Recognition of a DJ-1/PfpI domain-containing protein by a helical minibinder

A surface rich in glycine offers a binder exposed backbone and few side chains to grip. This site on a DJ-1/PfpI domain-containing protein combines such a surface with aromatic rings, amides and charges of both signs, so a binder must negotiate polar and nonpolar groups side by side. All structures and binding effects described here are evaluated in silico rather than measured.

Target sequence: MENKKVAVFLVNGFEEIEAVTPIDLLQRAGINVDTVSITKDNLVESARRMKILADKIIDDIDFSEYDMLILPGGPGVGNYFNSQTLLDNVLKFSKDNENKKIAAICAAPTVLSSLGILEGKNAVCFPACENELVKGKAVLGKDRAVTDGNVITSRSAGTALDFAFEIISELLEKKEAEKIADEIVYK

Starting binder, 94 residues: GEAELQQELDDLMDETLRNLIEYYRIVTAHSDDPDDIFAAGEYEGILEELLRRLRKVARALENKKVKKRGEIFISLATSFFEEYRDHHHARHHH

Folding the sequences together gives this model.
Amino acid sequence: MENKKVAVFLVNGFEEIEAVTPIDLLQRAGINVDTVSITKDNLVESARRMKILADKIIDDIDFSEYDMLILPGGPGVGNYFNSQTLLDNVLKFSKDNENKKIAAICAAPTVLSSLGILEGKNAVCFPACENELVKGKAVLGKDRAVTDGNVITSRSAGTALDFAFEIISELLEKKEAEKIADEIVYK
Amino acid sequence: GEAELQQELDDLMDETLRNLIEYYRIVTAHSDDPDDIFAAGEYEGILEELLRRLRKVARALENKKVKKRGEIFISLATSFFEEYRDHHHARHHH
Repeated sequence: MENKKVAVFLVNGFEEIEAVTPIDLLQRAGINVDTVSITKDNLVESARRMKILADKIIDDIDFSEYDMLILPGGPGVGNYFNSQTLLDNVLKFSKDNENKKIAAICAAPTVLSSLGILEGKNAVCFPACENELVKGKAVLGKDRAVTDGNVITSRSAGTALDFAFEIISELLEKKEAEKIADEIVYK
Repeated sequence: GEAELQQELDDLMDETLRNLIEYYRIVTAHSDDPDDIFAAGEYEGILEELLRRLRKVARALENKKVKKRGEIFISLATSFFEEYRDHHHARHHH
């Protein structure tokens, strides 16, 4: 039994496919998932008005419990910049290459770029956000999902499955991701 | 003063994001309802003014860390706004 634990952060305006896909698939793989609101309110509204009660609020979590921090994208990505606690801990995780991981999809890689985390790293993001990664000196790619060191990035709702499989591969093993892909009839 | 400018930046960022999310919802729903098309135009005007005010506040800020945070937000919000607007106008241009 794997004892991996992840925090999936939710902001108002989060993209439904990008958030729910890793939440679902990681749990299928036996990974413990907490959904975490970055405000004092557990109720988070998605980009298309789906309402989710997050498992926890950010002020109540212990970041040291998590192996990975996961940042979904969406039109609400700007909300991540309203939580200095999140930004500080994302940066802290980036510096612990051996024990901690970070994953971001769509516009959320721009948060990592703004913190200097993507400098010199292969990374991808939503096409409209590519200039922000270049400003942060990322080695910009076009892969559906990419891992470089302890950082995983992906592109958009259309690559959310690839994002989740990359996360599972990095937390567990590639064969575990392949088992889940077969189970949900990915191919 | 500087403290008031920092507070104004935060307030404008929050207001801009709330309006951007609403604009996103309307334009990505691809509605042909005249009320929705009208609302989209209203949000465009609101967002243009909010971004203009954000740029003005960011230019006036002296604190380099706060200024940089504002400039990053403005860049991202502008990119998203233009992306949504361009796709919206391409759909309804004709």

At the start, binder helix 1 lays Leu17, Ile21 and Tyr24 along the target's Pro75 to Asn79 stretch, while its Glu22 and Arg25 form salt bridges with target Arg49 and Glu45, respectively. Helix 3 runs from target Phe81 past Glu132 to Ala128. Each variant is compared with the baseline, the best design up to that point.

Variant 1. Should D10S/H87R be made, recognition of the target is predicted to improve. Neither Asp10 in binder helix 1 nor His87 in helix 3 has a steady partner beforehand. Ser10 also has none, and Arg87 only grazes target Phe126. Elsewhere, binder Asp14 gains a hydrogen bond to target Asn82 and binder Phe80 meets target Pro75, while binder Leu76 leaves target Thr110. Neither replacement can be credited alone, and both enter the baseline.

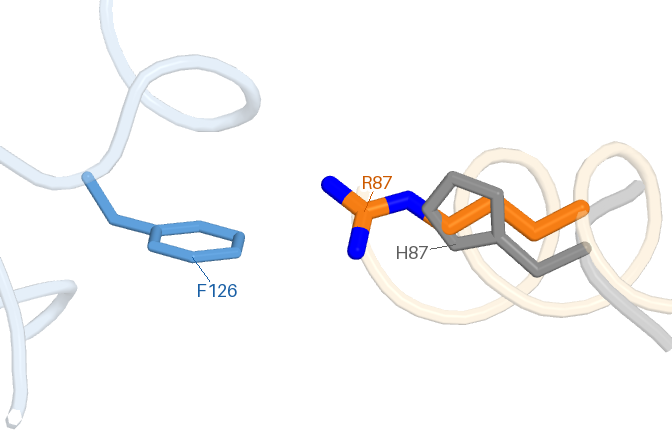
H87R near target Phe126, with the old side chain in gray, the new one in orange and the target in blue. Here and below, any dashes link polar atoms that lie close in one sampled model; the discussion ignores those that don't recur across predictions.

Variant 2. Introduced into this binder, S75I is a large setback for predicted binding. Ser75 in helix 3 hydrogen-bonds to target Glu132 and Lys135, whereas isoleucine merely rests against Glu132. Binder Ile21 also loses target Gly76. A branched hydrocarbon probably hinders the solvation of these charged groups while offering nothing polar in return. Serine stays.

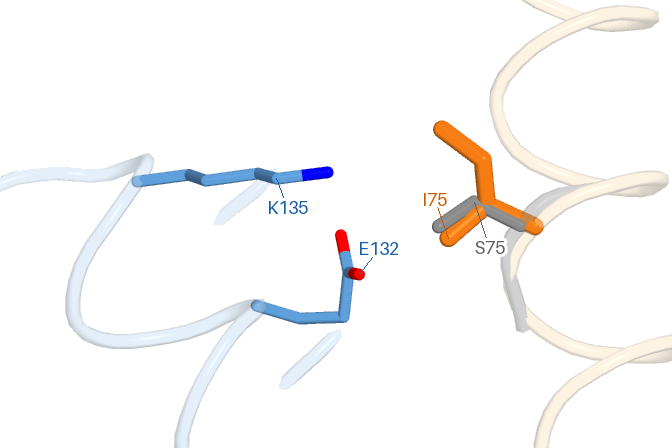
S75I beside target Glu132 and Lys135.

Variant 3. What is modeled in this case is R25D, and it appears to impair binding. Arg25 in helix 1 lies against target Arg49 despite their like charges. Aspartate instead forms salt bridges with target Arg48 and Arg49, and binder Leu76 reaches target Val77. These seemingly favorable contacts do not explain the decline, and the baseline keeps arginine.

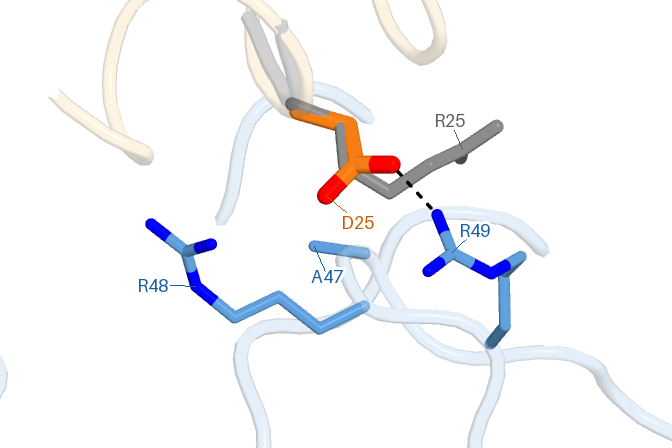
R25D with target Ala47, Arg48 and Arg49.

Variant 4. Should L20F be made, recognition is expected to improve. Leu20 in helix 1 hardly reaches target Pro75, but phenylalanine settles against it. Aromatic faces pair well with proline rings, which plausibly accounts for the gain. Binder Phe80 shifts from Pro75 to target Phe126, and the bond from binder Asp14 to target Asn82 lapses. Phe20 is carried forward.

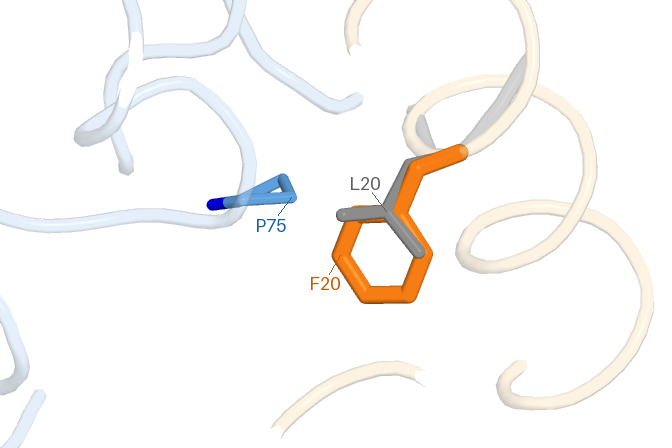
L20F beside target Pro75.

Variant 5. Introduced into helix 3, Y84F is a neutral change for computed binding. Removing the hydroxyl turns a marginal contact with target Phe126 into closer packing. Binder Asp14 regains target Asn82, while binder Arg25 loses a hydrogen bond to the backbone of target Ala47. These shifts may cancel, and the replacement is not adopted.

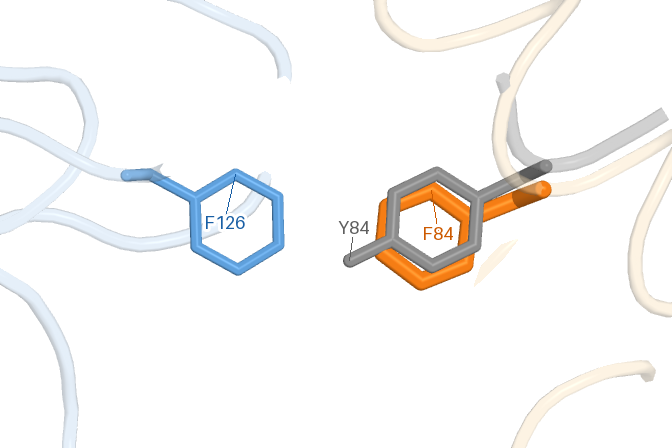
Y84F beside target Phe126.

Variant 6. Modeled here is R69A, and it appears to impair binding. Arg69 in helix 3 hydrogen-bonds to target Gln84 and leans on target Leu87. Alanine reaches neither, although binder Leu76 recovers target Thr110. The position seems to need a long aliphatic stem with a polar tip, and arginine stays.

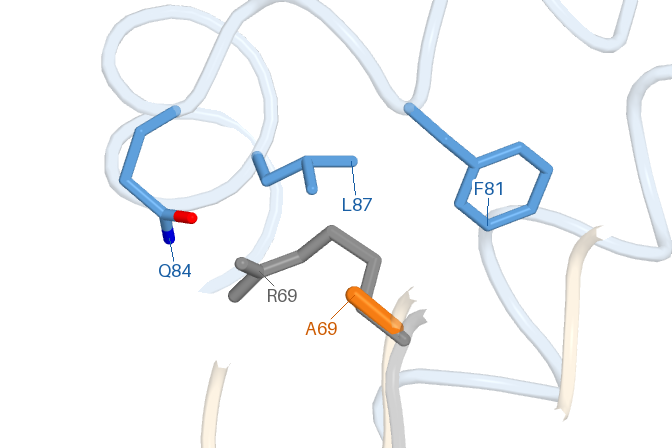
R69A with target Phe81, Gln84 and Leu87.

Variant 7. Should S79D be made, recognition is predicted to continue essentially unaltered. Ser79 in helix 3 only brushes target Ala128 and Glu132, and aspartate brings a like charge close to the latter. Exposure to water may soften the repulsion. The baseline stands.

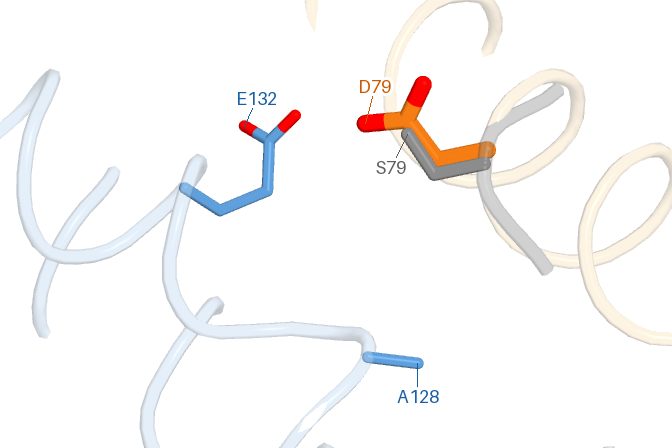
S79D near target Ala128 and Glu132.

Variant 8. Introduced near the end of helix 3, R91L is neutral for predicted binding. Neither side chain has a lasting contact with the target, which presumably explains why losing the charge matters so little. The replacement is set aside.

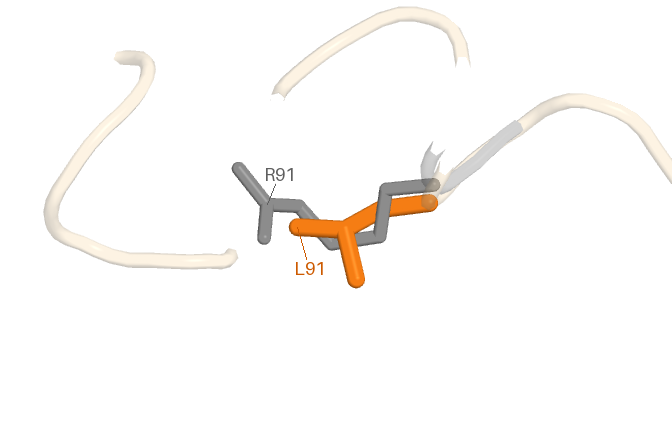
R91L, with no target residue near enough to be drawn.

Variant 9. The replacement modeled is S75D, and it appears to leave binding unaffected. The hydrogen bonds to target Glu132 and Lys135 disappear, while binder Lys65 gains a salt bridge to target Asp88 and binder Arg69 bonds to the backbone of target Phe81. These gains may compensate, but the result also suggests that lost hydrogen bonds alone do not explain the isoleucine penalty. Serine is retained.

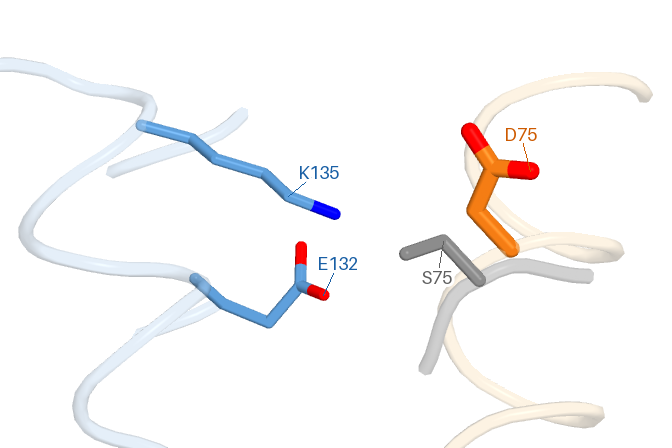
S75D beside target Glu132 and Lys135.

Variant 10. Should I72A be made, predicted recognition improves. Ile72 in helix 3 touches target Phe81 and Ser114, and alanine keeps only Phe81. Its binder neighbors gain, however: Lys65 pairs with target Asp88, Arg69 hydrogen-bonds to the Phe81 backbone, and Phe73 also closes on Phe81. Binder Ile21 loses target Gly76. The smaller side chain may let helix 3 seat more snugly, and Ala72 joins the baseline.

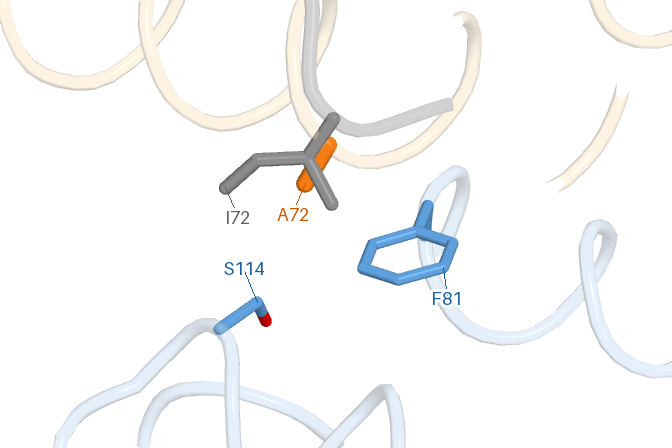
I72A with target Phe81 and Ser114.

Variant 11. Introduced into helix 1, L17N is an improvement for modeled binding. Leucine covers target Gly78 and Asn79 but cannot satisfy their polar groups. Asparagine, similar in size, preserves that packing and hydrogen-bonds to the Gly78 backbone and to Asn79, the likely source of the gain. Binder Ile21 also recovers target Gly76, and binder Leu76 gains contact with target Phe81. Asn17 is carried forward.

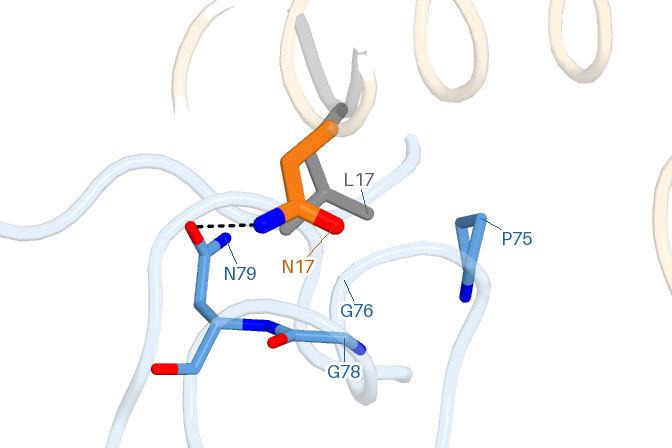
L17N with target Pro75, Gly76, Gly78 and Asn79.

Variant 12. What is modeled in this case is R69K, and it appears to leave binding much as it is. Lysine retains the packing against target Phe81 and Leu87 and the hydrogen bond to target Gln84. The bond to the Phe81 backbone is lost, as is the contact of binder Ala72 with that residue. Length and a polar tip seem sufficient, though the baseline keeps arginine.

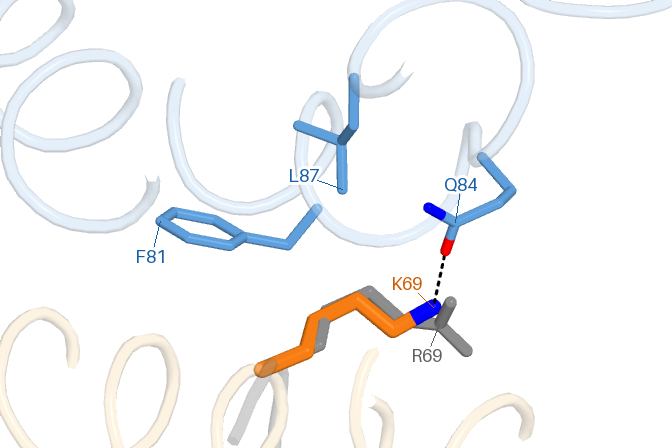
R69K with target Phe81, Gln84 and Leu87.

Variant 13. Should A72I/F80I be made, recognition is predicted to deteriorate sharply. In helix 3, Ile72 regains target Ser114. Phe80 spans target Ala107, Phe126 and Cys129, whereas Ile80 reaches only Cys129. Binder Ser10 and Met13 also lose contacts that they have by now formed with target Asn82. Restored bulk at 72 and the missing ring at 80 may both contribute, but their shares cannot be separated. Neither replacement is kept.

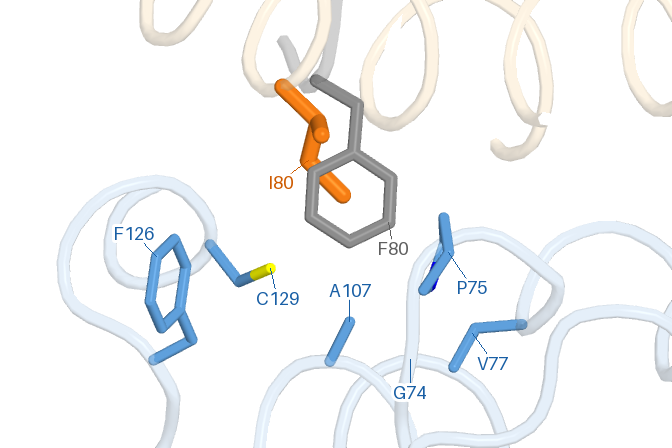
F80I with target Gly74, Pro75, Val77, Ala107, Phe126 and Cys129.

Variant 14. Introduced into helix 3, E83Y is a neutral change for predicted binding. Glutamate rests on target Ala128, and tyrosine extends the contact to target Phe126. As with Y84F, extra packing against this ring seems to add little. The baseline is unchanged.

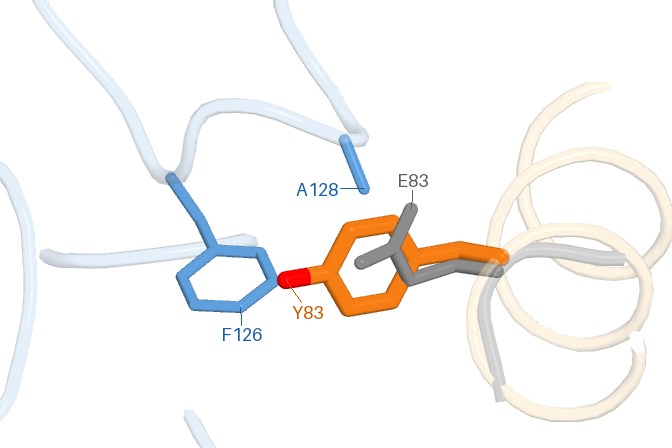
E83Y near target Phe126 and Ala128.

Variant 15. Modeled here is K68L, and it appears to leave binding unaffected. Lys68 in helix 3 only skims target Ser114, and leucine finds no steady partner, so there is probably little to lose. Lysine stays.

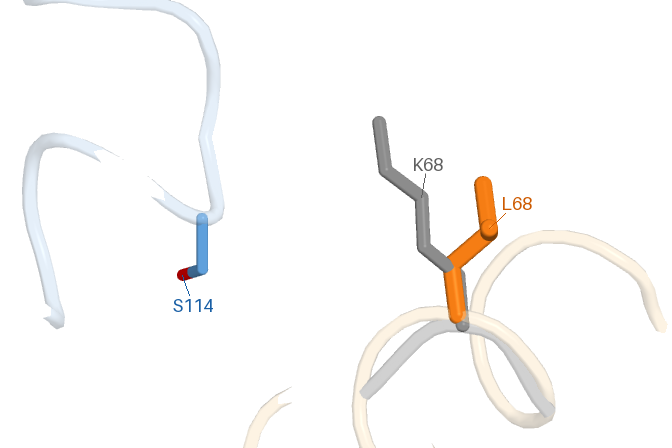
K68L near target Ser114.

Variant 16. Should S75H be made, recognition is expected to remain about the same. Serine's hydrogen bond to target Glu132 gives way to glancing contacts with that residue and target Lys135. Histidine, like aspartate, may be polar enough to be tolerated here. It is not adopted.

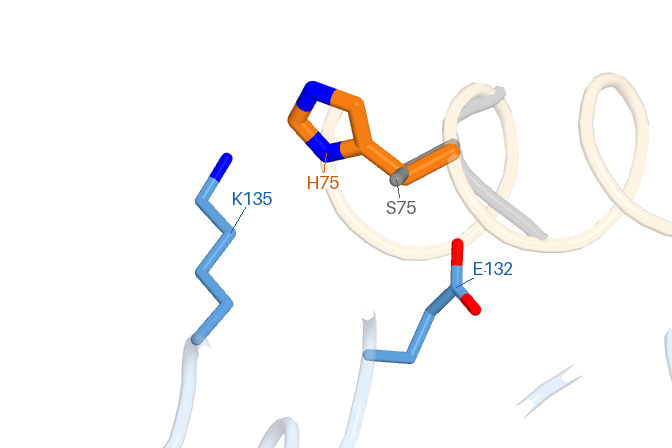
S75H beside target Glu132 and Lys135.

Variant 17. Introduced into helix 3, F73V/S75N is a setback for computed binding. Phe73 lies against target Gly78 and Phe81, while valine reaches only Phe81. Asn75 touches target Glu132 without serine's hydrogen bond, and binder Ser10 and Met13 lose target Asn82. Since other polar residues are tolerated at 75, the lost ring is a plausible cause, but no variant isolates it. The baseline stands.

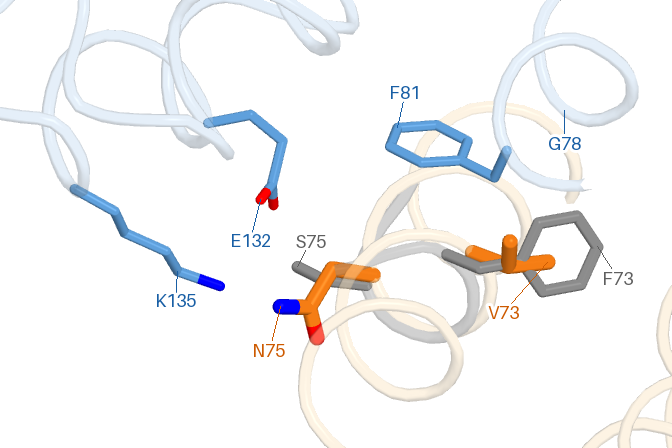
F73V/S75N with target Gly78, Phe81, Glu132 and Lys135.

The best design is variant 11, which carries D10S/L17N/L20F/I72A/H87R. It is predicted to bind far better than the start, and its interface is modeled with confidence.

Final sequence: GEAELQQELSDLMDETNRNFIEYYRIVTAHSDDPDDIFAAGEYEGILEELLRRLRKVARALENKKVKKRGEAFISLATSFFEEYRDRHHARHHH

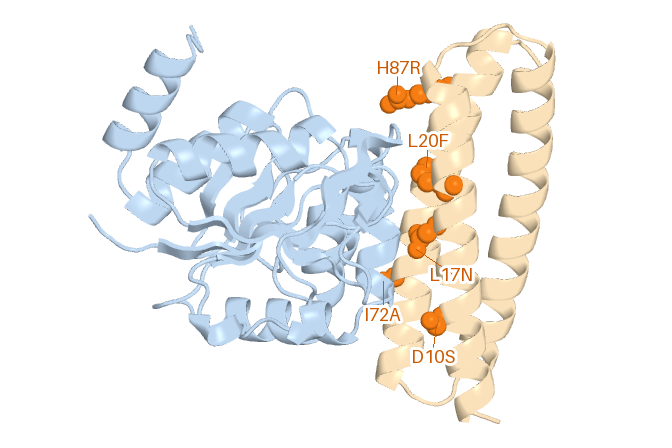
The final complex, with the target in pale blue, the binder in pale orange and the side chains that differ from the start as orange spheres.

On binder helix 1, the predictions favor an amide at 17 for target Gly78 and Asn79, an aromatic ring at 20 for target Pro75, and arginine at 25, which in the final model engages target Glu45 and the adjoining backbone. Binder Ser10 and Arg87 are supported only as a pair.

On helix 3, they favor a long basic residue at 69 and a small one at 72, both against target Phe81, and a polar residue at 75 beside target Glu132. The binder's phenylalanines at 73 and 80 seem worth keeping, although the evidence comes from paired replacements. Binder positions 68, 79, 83, 84 and 91 tolerate the replacements tried. The predictions argue against an acid at 25, truncation at 69, bulk at 72 and a branched hydrophobic side chain at 75.